The target was a PPOX class F420-dependent enzyme from Actinomycetes, possibly just one domain of the protein. Its binding site combined a largely hydrophobic helical face with a neighboring patch of strands and loops. No experimental measurements went into this work, so all structures and binding effects are computational predictions.

Target sequence: MNALAHERYVLFTTFKKNGQPVSSPVWIAGLPEGNLGFTTEAGSWKVKRLKRNDAAALQPCNSRGKVLPGSEPTPATAYVAYPGSPDFAAVTEAIGGKYGFQFTAIRAGQELLRRIQRRPAEQCVVVVSTEEPAAG

The starting binder was a 119-residue nanobody: QVQLVESGGGLVQAGGSLRLSCTASGRDLTNWAIAWFRQAPGKEREFLATVFLSVPLTYYMDSVKGRFTISRDKGKNTVYLQMDSLKPEDTAVYYCTAMSILNEGESYWGQGTQVTVSS

Modelled complex:
Amino acid sequence: MNALAHERYVLFTTFKKNGQPVSSPVWIAGLPEGNLGFTTEAGSWKVKRLKRNDAAALQPCNSRGKVLPGSEPTPATAYVAYPGSPDFAAVTEAIGGKYGFQFTAIRAGQELLRRIQRRPAEQCVVVVSTEEPAAG
Amino acid sequence: QVQLVESGGGLVQAGGSLRLSCTASGRDLTNWAIAWFRQAPGKEREFLATVFLSVPLTYYMDSVKGRFTISRDKGKNTVYLQMDSLKPEDTAVYYCTAMSILNEGESYWGQGTQVTVSS
């Protein structure tokens, strides 16, 4: 099973068009098939970057995104899935199970915020695969 | 980028009350929630309650519902945790956090404030 699934937070990296990395801490959960996943908003910049370039990386970190000493980034690919897909259901269930009532509260706040601000953005999930083998 | 300053911890007898304060600064927190967690010795950090800064929504864990009240100061980034009917098992370090609504997992934490409830 992927060891990153046991981390409370991971630093998730995506890349700008010019190749510059952009990183932020995310919640993370393991999926039945051995991939990883997390929930996010469809309008976020990480989602926009993944639609163009599925290259990503994960690294254990604290909640502020400071990487754990001695850790290394793990190369990955990632894609976005939307409500109504099996991946959306699977990741949402996995994150909800791992983070409990905190996840429930955040999702309720997100929904109310969207309605008050009249935002069109919806929830989505990111599915992350670290199946790229080490060359060595 | 975000600074959180907790205050109001201390020693109190069982059945007493304390009011914790958390002031957040450093960026626009419109799309954020402020939450309280605690960590007792030898235990994992426990989520207690949260309030959202842009919407009228609060949540409480069952273990503290009815005894603790989370609130915010309108026009300021200050959040309070009013703790009533305190019990010895409420003894812990209490942490204030700012949690991103849009980027789940991104959060900032205060240094913590000690609350000790004596019998």

Both chains are numbered sequentially, with no antibody scheme. At the outset, the nanobody's CDR2 and framework covered the target's helical face, from Phe101 to Ile116. CDR3 touched that face too and reached across to the target's Pro25, Thr39, Ser63 and Arg64. Each step mutated the incumbent, the best design up to that point, and was compared with it.

The first step, Leu57Pro in CDR2, underperformed in silico. The binder's leucine had rested against the target's Ala108, and the proline variant could not be placed with confidence. Proline has less reach and constrains the backbone, either of which may have mattered.

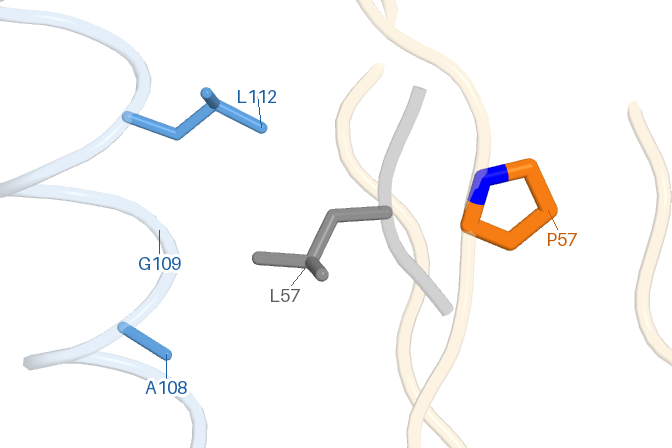
Leu57Pro overlaid on the earlier pose near the target's Ala108, Gly109 and Leu112, with the old side chain gray, the new one orange and target residues blue. Dashes in these pictures mark polar contacts in a single prediction; a bond that most other predictions lack is treated as absent in the text.

Ala33Val, in CDR1, was also expected to hurt. The binder's alanine had only grazed the target's Ile106, and with valine the model found no reliable pose. A light contact did not necessarily mean there was room for a branched side chain.

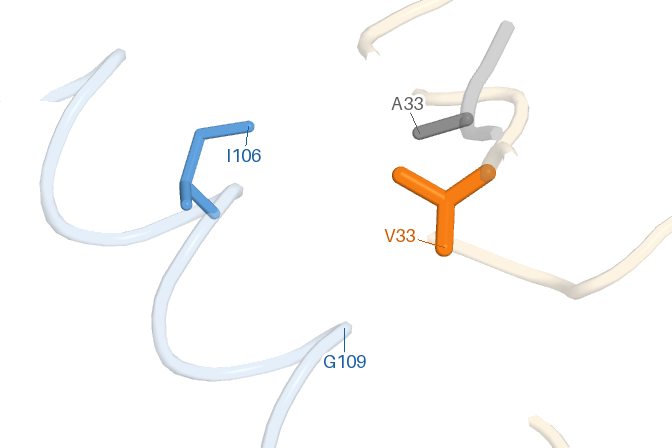
Ala33Val with the target's Ile106 and Gly109.

Leu57Ile gave a poorer predicted binder. Isoleucine is as large and hydrophobic as the leucine that met the target's Ala108, yet the docking became uncertain. Like proline, it is bulky close to the backbone, which suggested that shape mattered here.

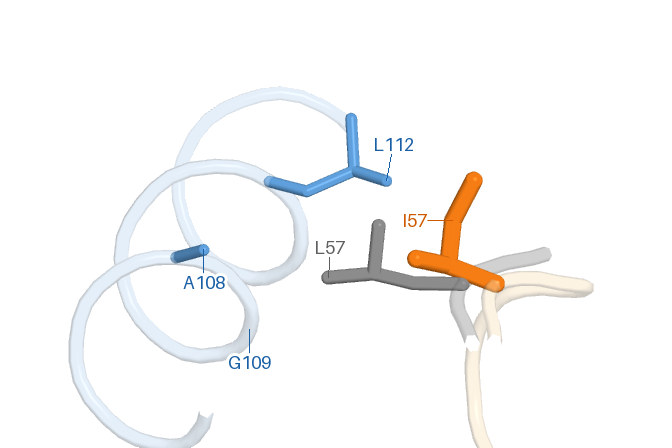
Leu57Ile overlaid on the earlier pose, near the target's Ala108, Gly109 and Leu112.

Phe52Leu, in CDR2, outperformed the starting design in silico and became the incumbent. Phenylalanine had lain against the target's Ala105, Ile106 and Gly109, whereas leucine met Leu112 and Leu113, farther along the helix, in a shifted pose. The binder's framework gained packing, Phe37 against the target's Phe101 and Ala105, and Glu46 against that same Phe101. In exchange, the binder's Asn31 lost the target's Leu113 and Gln117, and its Val55 lost Leu112. Removing the rigid ring probably let the nanobody settle more closely along the helix.

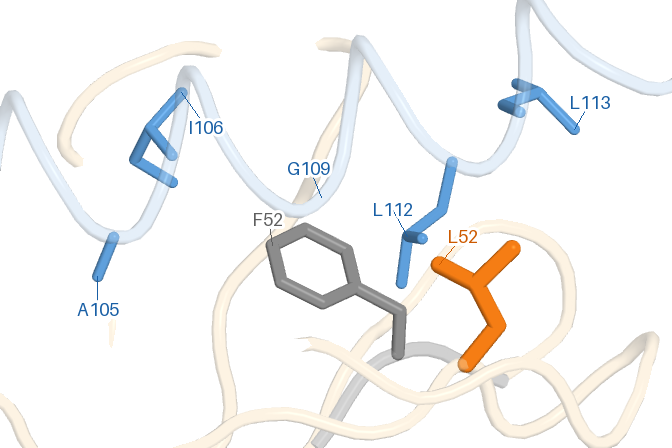
Phe52Leu with the target's Ala105, Ile106, Gly109, Leu112 and Leu113.

Leu52Tyr + Glu106Lys was strongly disfavored by the calculation. The pair replaced the leucine touching the target's Leu112 and Leu113 with a ring, and reversed a CDR3 charge at the edge of the target's Ser63. No dependable pose emerged, and this step alone could not separate the two effects.

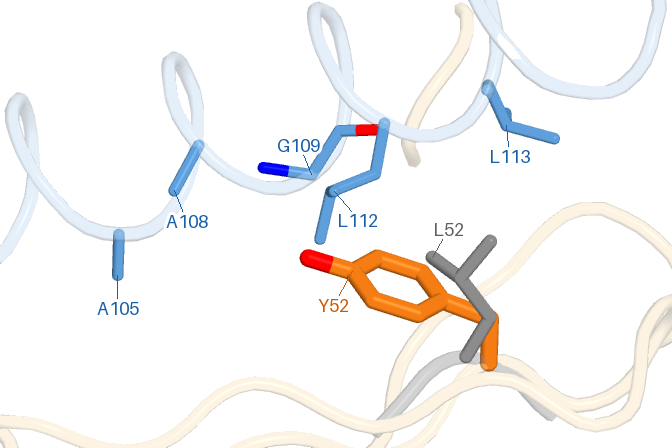
Leu52Tyr with the target's Ala105, Ala108, Gly109, Leu112 and Leu113.

Leu52Tyr by itself was far less likely to bind, by the model. Tyrosine gave up the target's two leucines to lie against Ala105 and Gly109, hydrogen bonding to the Ala105 backbone. The pose moved, and although the binder's Val55 picked up the target's Leu113, the framework packing gained with Leu52 disappeared. An aromatic ring apparently favored an arrangement like the original one, and a hydrogen bond did not compensate.

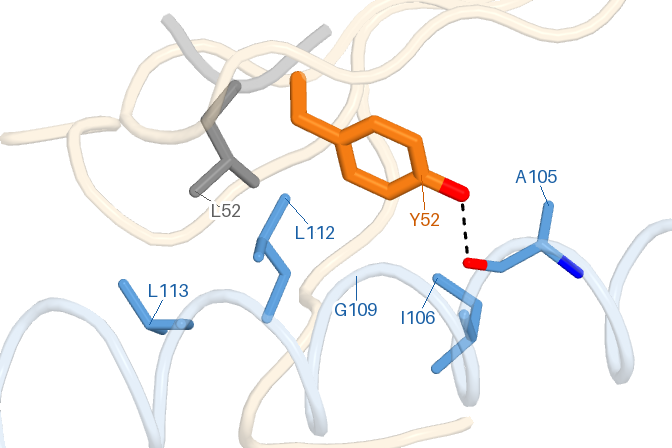
Leu52Tyr with the target's Ala105, Ile106, Gly109, Leu112 and Leu113.

Gly105Asp, in CDR3, underperformed badly in silico. The binder's glycine had skimmed the target's Tyr9 and Trp27, and the aspartate variant had no trustworthy placement. There may have been no space for a side chain, or the loop may have needed a backbone bend that glycine adopts easily.

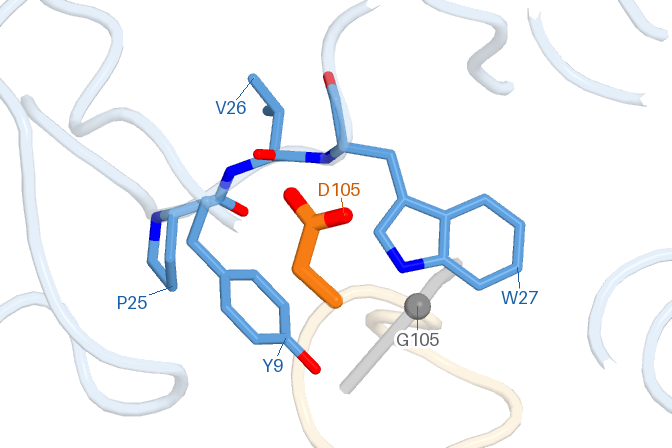
Gly105Asp overlaid on the earlier pose, beside the target's Tyr9, Pro25, Val26 and Trp27.

Glu104Gly was expected to hurt considerably. The binder's glutamate had packed against the target's Trp27, Thr39 and Ile106, hydrogen bonded to Thr39 and Gln110, and formed a salt bridge with Arg107. Glycine left the pose unresolved. It removed packing and polar groups together and probably loosened the loop, so the result did not show which loss counted.

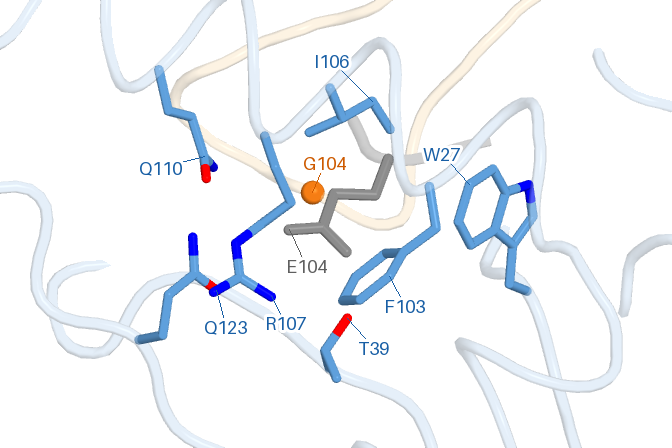
Glu104Gly among the target's Trp27, Thr39, Ile106, Arg107 and Gln110.

Leu52Phe + Gly105Asp made a much poorer predicted binder. It restored the original ring in place of the leucine on the target's Leu112 and Leu113, and again put a charge beside the target's Tyr9 and Trp27. Each choice had already trailed the incumbent separately, and together they yielded no convincing complex.

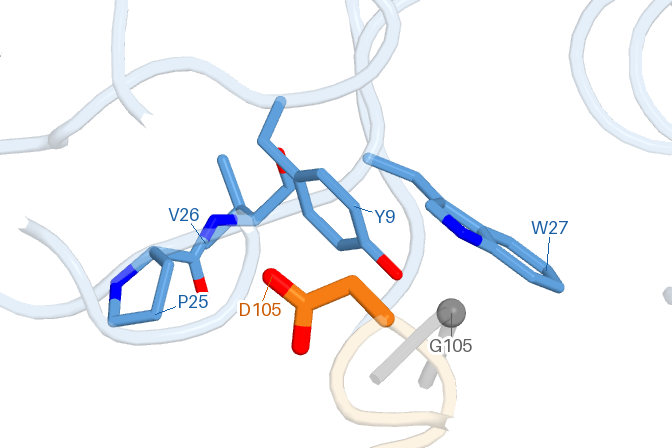
Gly105Asp overlaid on the earlier pose, near the target's Tyr9, Pro25, Val26 and Trp27.

The calculation disfavored Glu106Asp. The binder's glutamate had made only glancing contact with the target's Ser63, while the shorter aspartate formed a salt bridge with the target's Arg64. The contacts did not explain the decline, though a salt bridge exposed to water often contributes little.

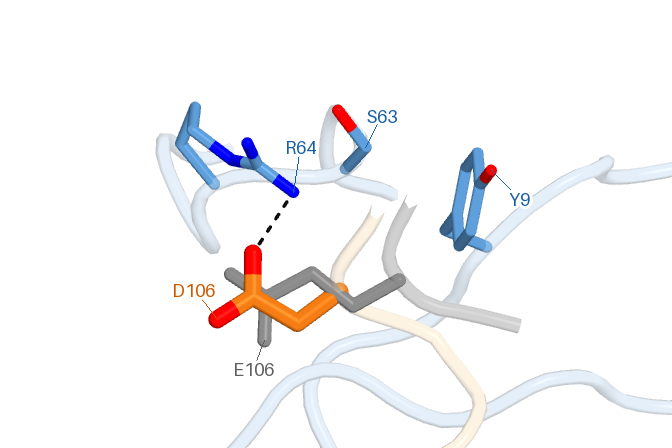
Glu106Asp with the target's Tyr9, Ser63 and Arg64.

With Ser100Thr, the nanobody was much less likely to bind, by the model. Its serine had just brushed the target's Ile106, and one added methyl group left the pose in doubt. So slight a contact offered little explanation, and the branch may instead have disturbed the shape of CDR3.

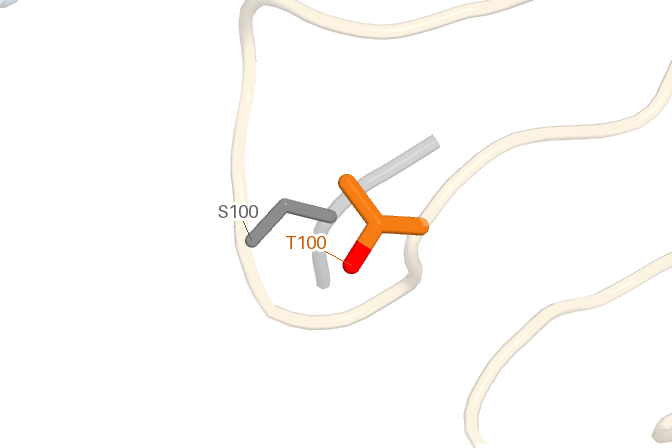
Ser100Thr, with no target residue near enough to be drawn.

Glu106Tyr was heavily disfavored by the calculation. A large neutral ring replaced the binder's acid near the target's Ser63, and no reliable docking resulted. With aspartate also trailing, both the length and the charge of glutamate may have suited this spot near the target's Arg64.

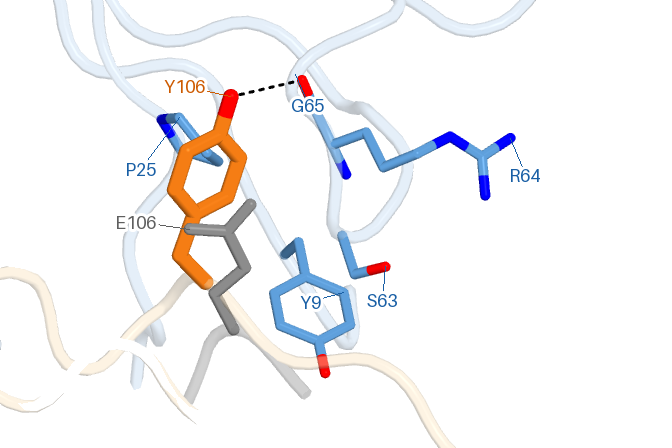
Glu106Tyr with the target's Tyr9, Pro25, Ser63 and Arg64.

Glu104Pro produced a better predicted binder and was carried forward alongside Leu52. Proline kept the packing against the target's Trp27 and Ile106 but gave up the hydrogen bonds and the Arg107 salt bridge. Nearby, the binder's Leu102 gained packing against the target's Leu113 and Ala121, and its backbone hydrogen bonded to the target's Gln123. Glycine had also removed the polar groups, with the opposite result. The likely lesson was that this position needed nonpolar packing and a well-held backbone more than a charge.

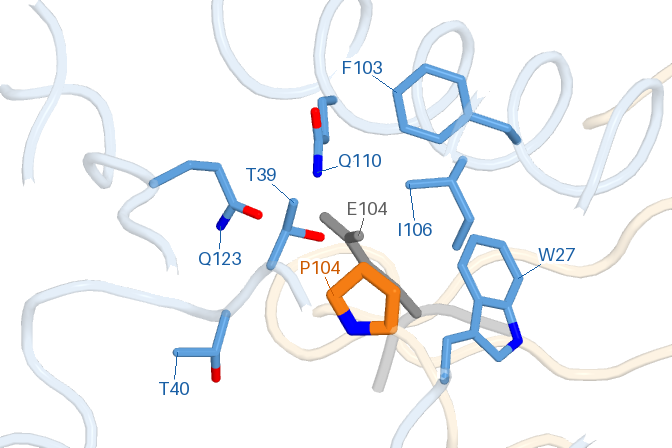
Glu104Pro among the target's Trp27, Thr39, Ile106, Gln110 and Gln123.

Leu52Val + Leu102Thr was expected to help, and both mutations joined Pro104 in the new incumbent. Valine retained the target's Leu112 and Leu113 and added Gly109. The binder's Val55 now reached both target leucines, while its Leu57 moved from the target's Leu112 to Arg115.

In CDR3, threonine still packed against the target's Glu41, but lost leucine's packing with Leu113 and Ala121 and its backbone hydrogen bonds to Glu41 and Gln123. Hydrogen bonds from the binder's Ile101 to the target's Gln110, and from its Asn103 to the target's Thr40, also went. A snugger CDR2 may have outweighed these losses, and a small polar residue may have suited the acidic neighbor, but neither mutation was tested alone.

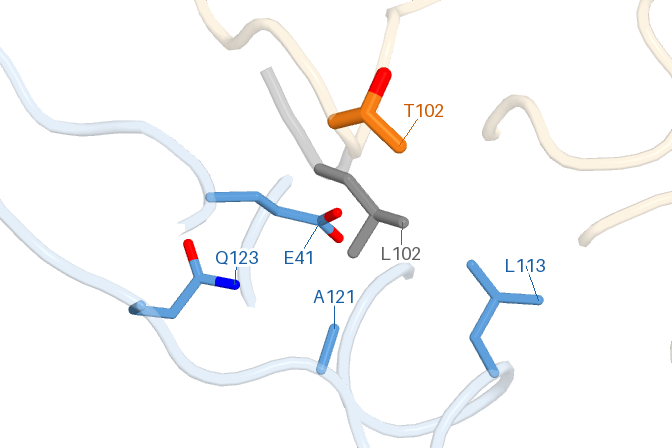
Leu102Thr with the target's Glu41, Leu113, Ala121 and Gln123.

Asn103His + Gly105Arg fell far below the incumbent in silico. The binder's asparagine had hydrogen bonded to the target's Pro25 backbone and to Lys46, and its glycine had lightly touched the target's Tyr9, Val26, Trp27 and Ser63. With both enlarged, the model could not settle on a pose. Crowding was plausible, as with Gly105Asp, though either mutation could have been responsible.

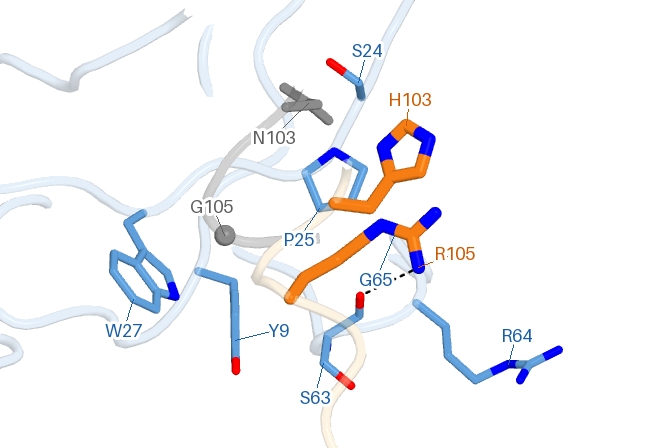
Asn103His + Gly105Arg near the target's Tyr9, Pro25, Trp27, Ser63 and Arg64.

Asn103Asp + Tyr108Phe was predicted to hurt binding severely. Aspartate formed a salt bridge with the target's Lys46 and a hydrogen bond to Thr40, but lost the bond to the Pro25 backbone. Phenylalanine lay against the target's Arg64 as tyrosine had. The binder's Ile101 gained contacts with the target's Ile106 and Gln110, while its Met99 lost the target's Ala105 and its Ser107 lost a hydrogen bond to the target's Ser63. Aspartate's charged side chain cannot donate a hydrogen bond to a backbone carbonyl, which may have been costly, although the missing tyrosine hydroxyl could also have contributed.

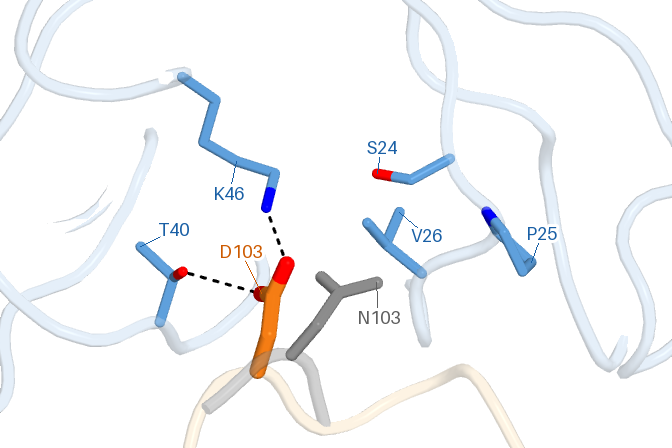
Asn103Asp with the target's Pro25, Thr40 and Lys46.

Asn103Phe, on its own, was a far poorer predicted binder. The ring could not replace the hydrogen bonds to the target's Pro25 and Lys46, and found no lasting contact. The binder's Val52, Met61 and Glu106 lost the target's Leu112, Phe101 and Pro25, respectively, despite new contacts from its Leu57 to the target's Ile116 and from its Ile101 to the target's Gln110. Such scattered losses suggested that asparagine helped hold the whole interface in register.

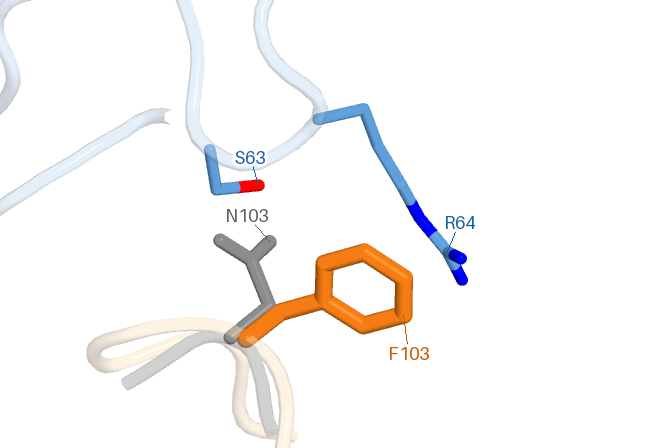
Asn103Phe, with the earlier binder overlaid on the new pose, and the target's Ser63 and Arg64.

Val55Tyr, in CDR2, markedly underperformed in silico. Valine had nestled among the target's Leu112, Leu113 and Ile116, whereas tyrosine touched only Ile116. The binder's Met99 also lost the target's Ala105, and its Ser107 lost a hydrogen bond to the target's Ser63. The ring was probably too large for this hydrophobic patch.

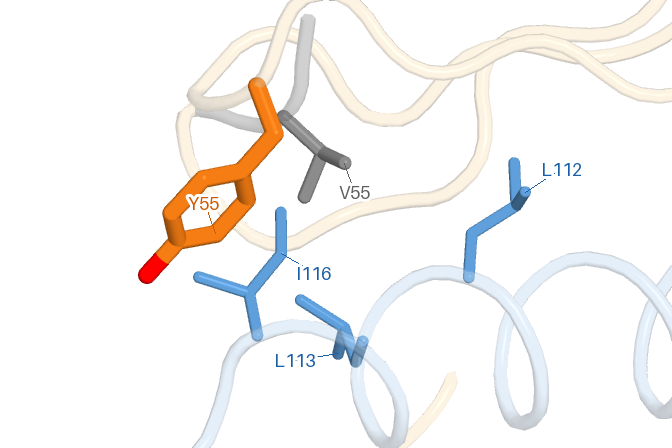
Val55Tyr with the target's Leu112, Leu113 and Ile116.

The best design overall carried Phe52Val + Leu102Thr + Glu104Pro. It was a far better predicted binder than the starting nanobody, and its interface was modelled with confidence.

Final sequence: QVQLVESGGGLVQAGGSLRLSCTASGRDLTNWAIAWFRQAPGKEREFLATVVLSVPLTYYMDSVKGRFTISRDKGKNTVYLQMDSLKPEDTAVYYCTAMSITNPGESYWGQGTQVTVSS

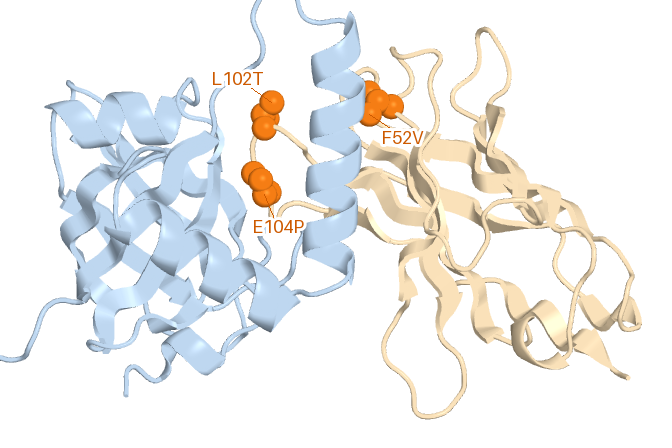
The whole final complex, with the target pale blue, the binder pale orange and the side chains that differ from the start as orange spheres.

Against this target, the predictions favored a close hydrophobic fit along the helix. The binder's framework residues Phe37, Phe47 and Met61 covered the end around the target's Phe101, and its Met99 and Ile101 lined the stretch from the target's Gln102 to Leu113, though none of these was varied. Toward the target's Leu112, Leu113 and Ile116, the model preferred compact aliphatic side chains to aromatic rings, with leucine or valine at binder position 52 and valine at 55. It also preferred leucine at 57 to proline or isoleucine, and alanine at 33 to valine.

In CDR3, the predictions favored proline at 104 against the target's Trp27 and Ile106, and a neutral asparagine at 103 that could bond to both the target's Pro25 backbone and Lys46. They supported keeping the binder's Ser100, Gly105 and Glu106, while its Ser107 and Tyr108 held the target's Ser63 and Arg64. Threonine at 102 was favored only as part of a pair. The changes to avoid, by these calculations, were added bulk where the binder merely grazed the target, a glycine in place of the packing at 104, and new polar contacts bought at the expense of fit.